Client: The target is a GIY-YIG nuclease family protein from Anaerococcus.

Its sequence: MAGYFYIMACESNTTIYKGSTDDIIRRAYEHKYHLIPGSFSDTYNTTKLVYYEYYEDITDARGREAQVSKWSRAKKNKLISKMNPGWEDLYWDLI

The starting minibinder: SMLEEFLAWLEELLEALKRRRRELKRSGDDSEAARAELAFVERPLREARFVRRYVRRRLAEMAQ

Folding the sequences together gives this model.
Amino acid sequence: MAGYFYIMACESNTTIYKGSTDDIIRRAYEHKYHLIPGSFSDTYNTTKLVYYEYYEDITDARGREAQVSKWSRAKKNKLISKMNPGWEDLYWDLI
Amino acid sequence: SMLEEFLAWLEELLEALKRRRRELKRSGDDSEAARAELAFVERPLREARFVRRYVRRRLAEMAQ
């Protein structure tokens, strides 16, 4: 059962949200268009998909999410910038 | 494919939103709360239509 670790950001890149999912296209759509009422993304407008990693086993994606949760914001920013230096919305590349 | 599965989900979302819009209009409730709920349906409806068009174009490109 495959899964993804991912990071969402708001337009200014000042607020980020991380998560894991077995359906990155649907989940990113839900965040982007506020289909998760009361969620962090609904409140803070983290609507850009700025980073993701694929795993053949979703439990590894969940483990990655837990690992990254312990990092400083600066370290998270470095992870994102290494693969996505412009912090572009990658959603449109997925679809 | 994952994109085809997403398109199917998006079509179901569109149908659910259209159904909700019809229910709200048919109720005849013109309260401020009812108008706000209708607006909360209209925006995701427009957004889903845009994304569906994008996905359909991508699938057509991949089929070439």

Consultant: Every structure and binding effect here comes from computation rather than measurement.

Client: Binder E47, in helix 2, rests against target Y33. Would E47→V count as affinity-maturing?

Consultant: No, it sharply erodes predicted affinity. No reliable bound arrangement emerges, so contacts cannot explain the loss. Valine's branching near the backbone may suit this helical site poorly.

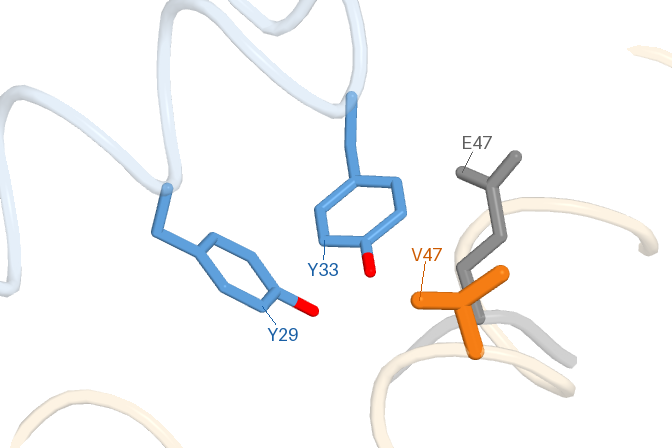
E47→V near target Y29 and Y33, with the old side chain gray, the new one orange and target residues blue. Throughout, dashed lines are the polar contacts of just the one model drawn; the description keeps to bonds found in a majority of the models.

Client: Does E47→N, at that same contact with target Y33, gain or lose affinity?

Consultant: It gains predicted affinity and becomes the running best. Asparagine still meets Y33, so a shorter, uncharged polar group may fit better beside the ring.

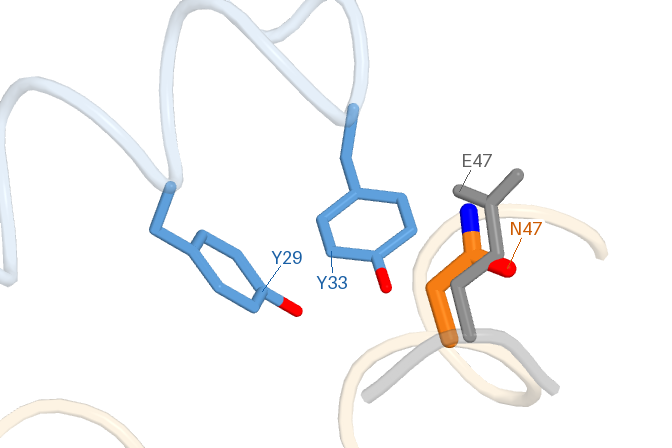
E47→N near target Y29 and Y33.

Client: Tell me whether N47→Y, replacing that asparagine against target Y33, improves affinity.

Consultant: No, predicted affinity drops steeply. Tyrosine keeps the contact, and binder W9 even reaches target L35. The contacts show no clear cause, though the ring may be too bulky.

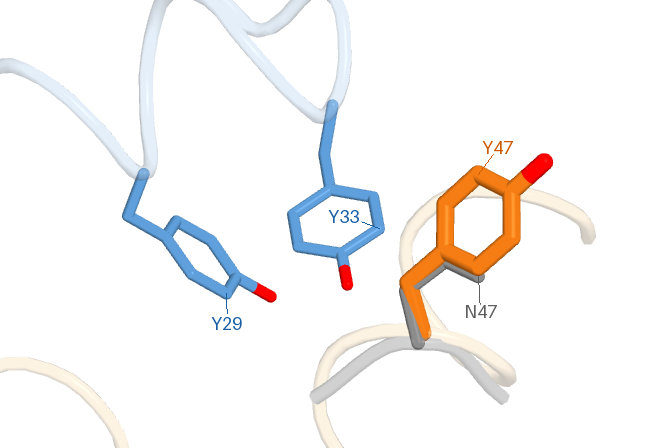
N47→Y near target Y29 and Y33.

Client: Binder F50, in helix 2, lies against target W92. Should I expect F50→L to leave binding intact or change it?

Consultant: Expect a change for the worse. Leucine makes no lasting target contact, probably lacking the reach and flat face that let phenylalanine meet the tryptophan.

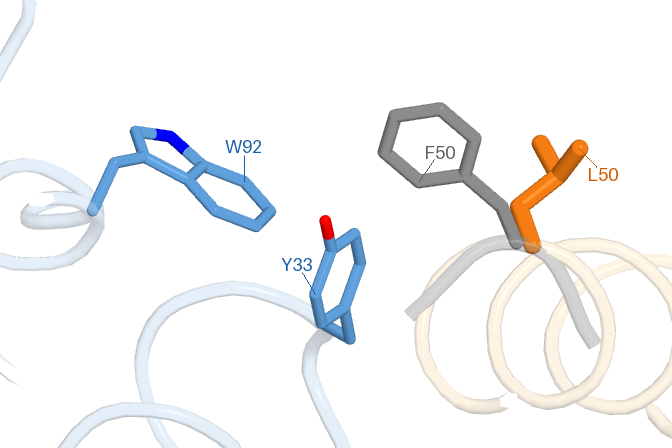
F50→L near target Y33 and W92.

Client: Binder F6, in helix 1, nestles among target I25, R26 and Y29. Would F6→K make a poorer binder?

Consultant: Yes, a much poorer one in the prediction, with no dependable placement on the target. Lysine likely brings charge where a nonpolar ring fits, and target R26 may repel it.

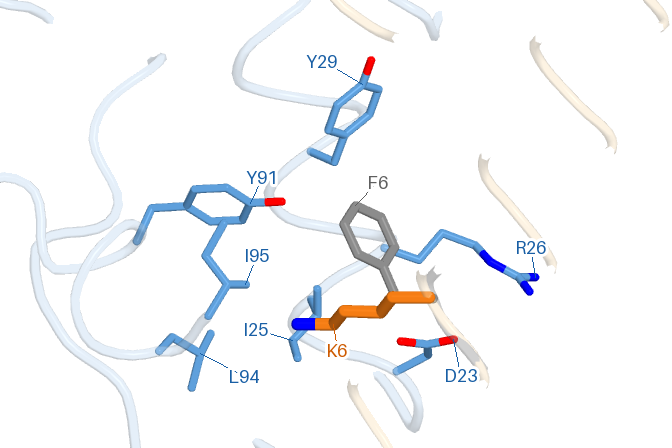
F6→K overlaid on the earlier design's pose, with target D23, I25, R26, Y29, Y91, L94 and I95.

Client: Binder A48, in helix 2, forms a backbone hydrogen bond to target Y29. Would A48→Q mature affinity?

Consultant: No, modelled affinity erodes badly. That bond disappears, while binder F40 finds target P37, and binder R43 touches target H34 and forms a salt bridge with target D42. The long glutamine may push the helix into a less favorable position.

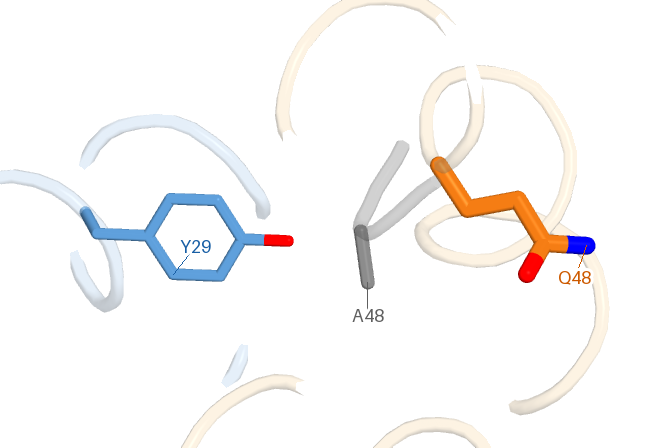
A48→Q near target Y29.

Client: Binder W9, in helix 1, covers target R26 and Y29. Explain whether the W9→D variant gains or loses affinity.

Consultant: It loses heavily in the prediction, and no trustworthy complex forms. A small, charged aspartate presumably cannot replace the broad surface that tryptophan lays over those side chains.

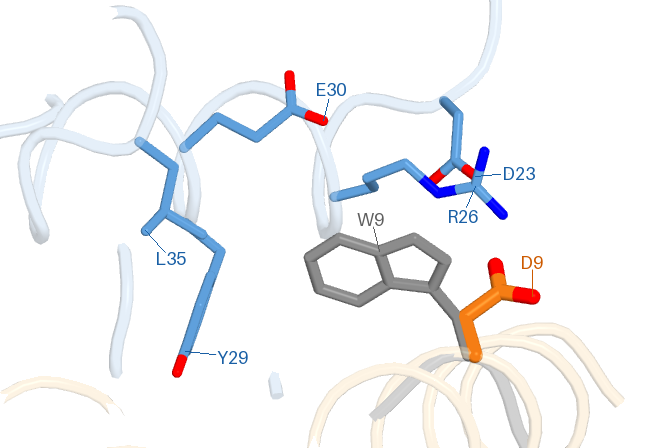
W9→D overlaid on the earlier design's pose, with target D23, R26, Y29, E30 and L35.

Client: Binder E5, in helix 1, has no consistent target contact. Does E5→R improve affinity?

Consultant: Yes, predicted affinity improves, and R5 joins N47 in the running best. Arginine has no consistent partner either, so contacts don't explain the gain. Longer-range attraction to acidic target residues is one possibility.

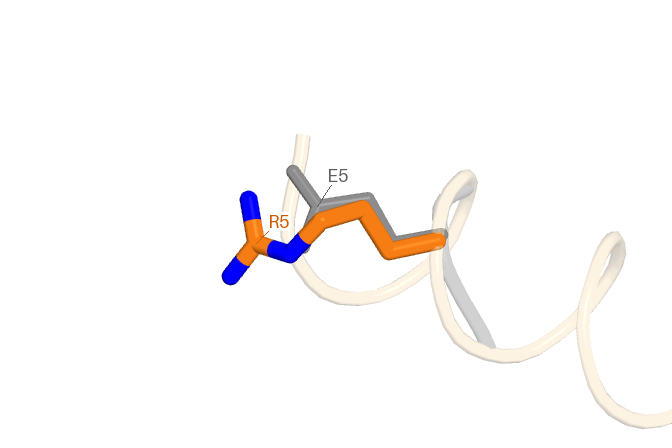
E5→R, with no target residue close enough to draw.

Client: Binder E42, in helix 2, also lacks a regular target partner. Should E42→K leave binding intact or change it?

Consultant: It leaves predicted binding essentially intact and is not carried forward. Lysine finds no partner, suggesting charge matters little here. Binder R58 adds a hydrogen bond to the backbone of target W92, without evident benefit.

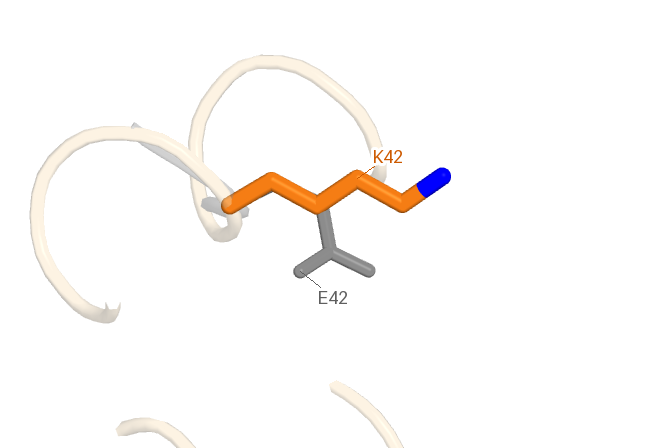
E42→K, with no target residue close enough to draw.

Client: Suppose N47→R replaces the binder's asparagine against target Y33. Is this a poorer binder?

Consultant: Yes, it is predicted to be far poorer. Arginine still touches Y33, but binder A48 loses its hydrogen bond to target Y29. Taken with the other variants, this suggests position 47 prefers a compact polar side chain.

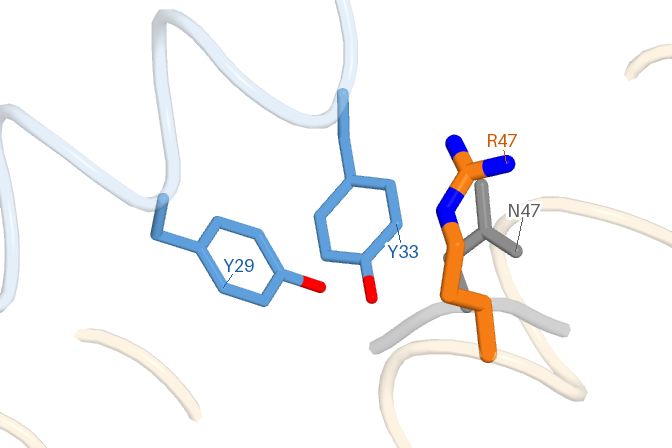
N47→R near target Y29 and Y33.

Client: Would F50→S, removing the binder's ring from target W92, be affinity-maturing?

Consultant: No, it erodes computed affinity. Serine, like leucine, fails to hold contact with the target, which supports the idea that reaching W92 takes a large aromatic side chain.

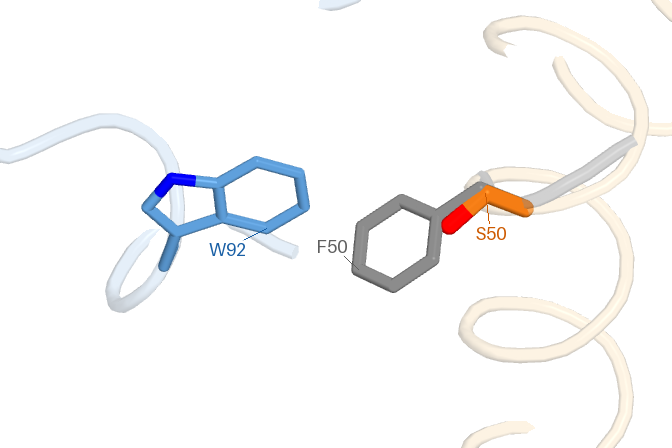
F50→S near target W92.

Client: Binder R58, late in helix 2, leans on target I95 and hydrogen-bonds to its backbone. Does R58→M gain or lose affinity against the running best?

Consultant: It loses a great deal of predicted affinity. Methionine only grazes I95, and its side chain cannot donate that bond. Since I95 ends the target chain, a positive charge may also suit the terminal carboxylate. A new salt bridge from binder R5 to target D23 does not compensate.

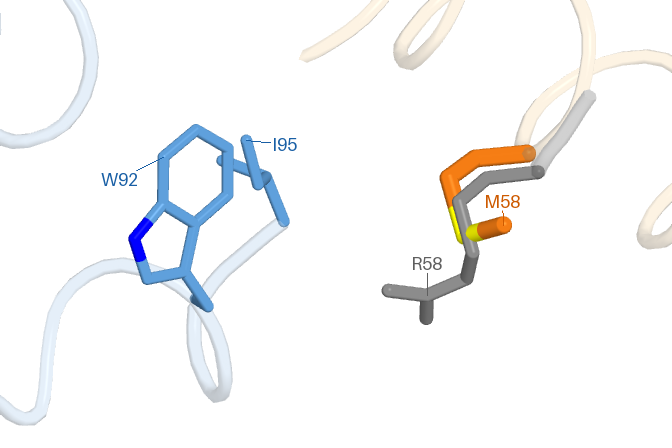
R58→M near target W92 and I95.

Client: Binder P44, in helix 2, just brushes target Y29 and L35. Tell me whether P44→Q improves affinity.

Consultant: Yes, predicted affinity improves greatly, and Q44 joins R5 and N47 in the running best. Glutamine hydrogen-bonds to the backbone of target Y33 and rests on L35. Binder L13 and F40 gain contacts with target L35 and P37 respectively, while binder W9 leaves target E30. The new bond and broader packing probably help, and removing proline may also relax the helix.

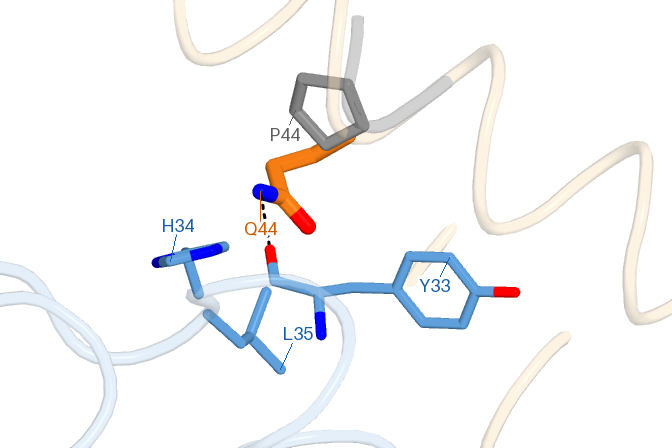
P44→Q near target Y33, H34 and L35.

Client: Should I expect F6→I, where the binder meets target I25, R26 and Y29, to preserve binding or change it?

Consultant: Expect it to get much worse. Isoleucine retains only I25. Being hydrophobic is apparently insufficient when the side chain is too short to span the site.

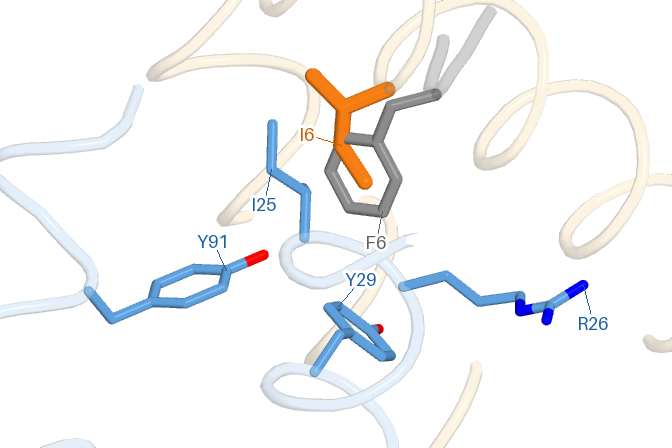
F6→I near target I25, R26, Y29 and Y91.

Client: Suppose F6→W puts a larger ring against those same target residues. Would the binder be poorer?

Consultant: Yes, far poorer as modelled. Tryptophan keeps target I25 but trades R26 and Y29 for Y91 and I95. It seems too large to sit as phenylalanine does.

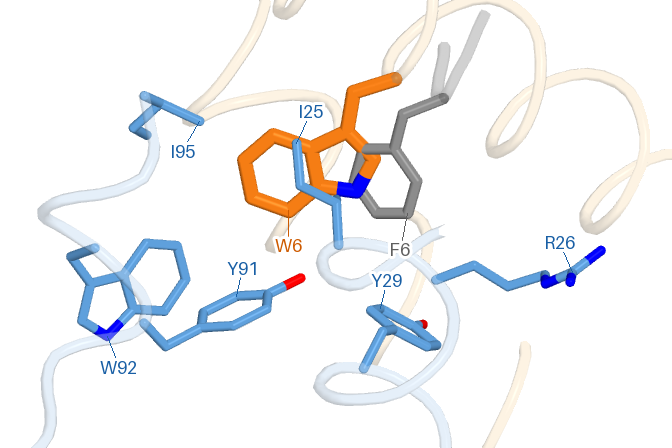
F6→W near target I25, R26, Y29, Y91, W92 and I95.

Client: Would F6→L, again replacing the ring on target I25, R26 and Y29, mature affinity?

Consultant: No, predicted affinity erodes, though less than with the other mutations here. Leucine touches target I25 and I95, and binder M2 gains target L94, but binder R58 loses both its bond and its packing with I95. Phenylalanine's ability to cover R26 and Y29 again looks important.

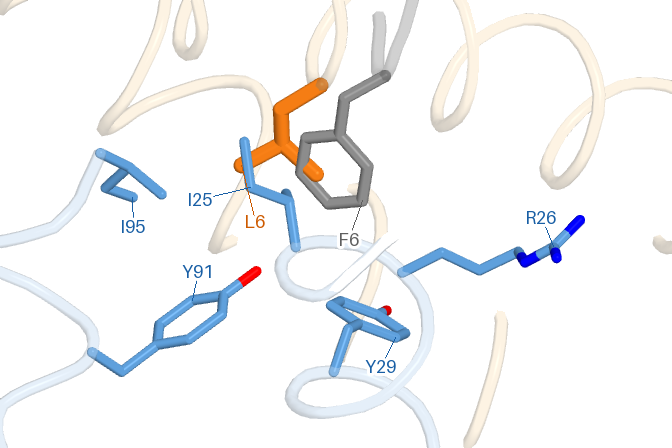
F6→L near target I25, R26, Y29, Y91 and I95.

Client: Binder V55, in helix 2, makes glancing contact with target I95. Does V55→L gain or lose affinity?

Consultant: Neither; predicted affinity is roughly conserved, and valine stays. Leucine also just skims I95, suggesting a peripheral position where one more carbon adds little.

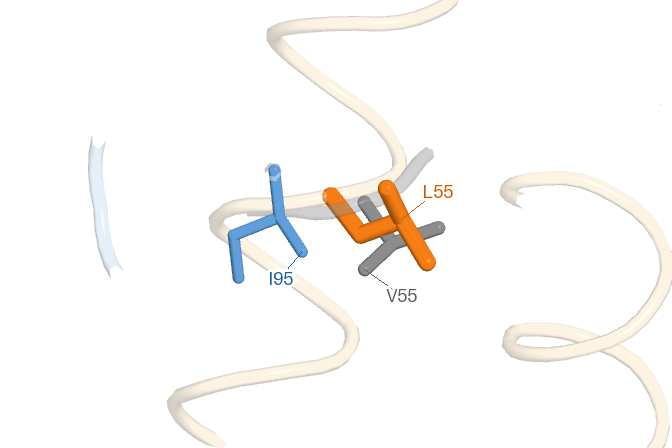
V55→L near target I95.

Client: Binder Q44 bonds to the backbone of target Y33 and touches L35. Does Q44→V improve affinity?

Consultant: No, computed affinity drops sharply. Valine keeps L35 but loses the bond. Binder L13 leaves target Y29 and L35, binder F40 swaps target P37 for H34, and binder W9 regains target E30. Glutamine's advantage therefore seems to involve its own amide, beyond the absence of proline.

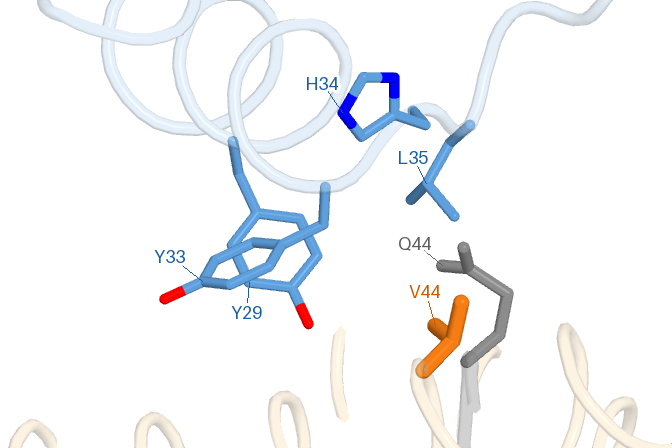
Q44→V near target Y29, Y33, H34 and L35.

Client: Binder A48 has that backbone hydrogen bond to target Y29. Should A48→V leave binding intact or change it?

Consultant: Predicted binding stays about the same, so alanine remains. The bond survives, although binder L13 loses contact with Y29. The site apparently accommodates compact nonpolar side chains better than the longer, polar glutamine.

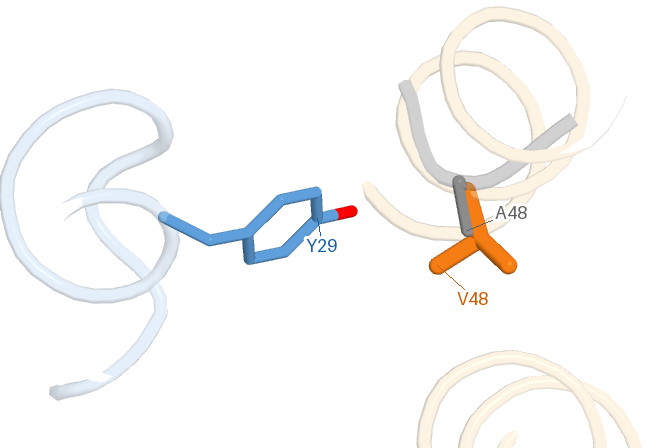
A48→V near target Y29.

Client: Which design is best overall?

Consultant: The variant E5→R + P44→Q + E47→N, which is predicted to bind far better than the start and has a confidently modelled interface.

Its sequence: SMLERFLAWLEELLEALKRRRRELKRSGDDSEAARAELAFVERQLRNARFVRRYVRRRLAEMAQ

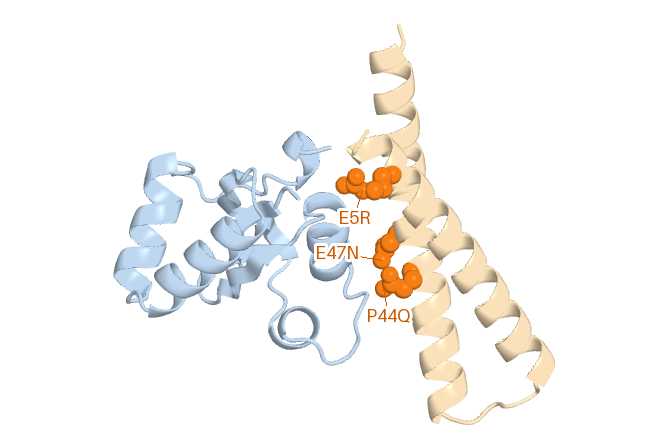
The final complex, with the target pale blue, the binder pale orange and side chains that differ from the start as orange spheres.

Client: What does this target want from a binder?

Consultant: The predictions favor two helices combining fitted aromatic packing with specific hydrogen bonds. On binder helix 1, they favor phenylalanine at 6 against target I25, R26 and Y29, and tryptophan at 9 over R26, Y29 and L35. Arginine at 5 helps without a lasting contact.

On helix 2, they favor glutamine at 44 for the backbone of target Y33, compact polar asparagine at 47 beside its ring, and alanine or valine at 48 to preserve the bond to target Y29. Phenylalanine at 50 reaches target W92, and arginine at 58 holds target I95. Binder M2, L3, L10, L13, F40, V51 and Y54 complete the interface, though no variant tests their preferences.

The predictions argue against resizing binder F6, putting charge at 6 or 9, placing valine or bulky residues at 47, using glutamine at 48, shrinking F50, or giving up the hydrogen bonds at 44 and 58. In these variants, new contacts elsewhere do not make up for losing those central ones.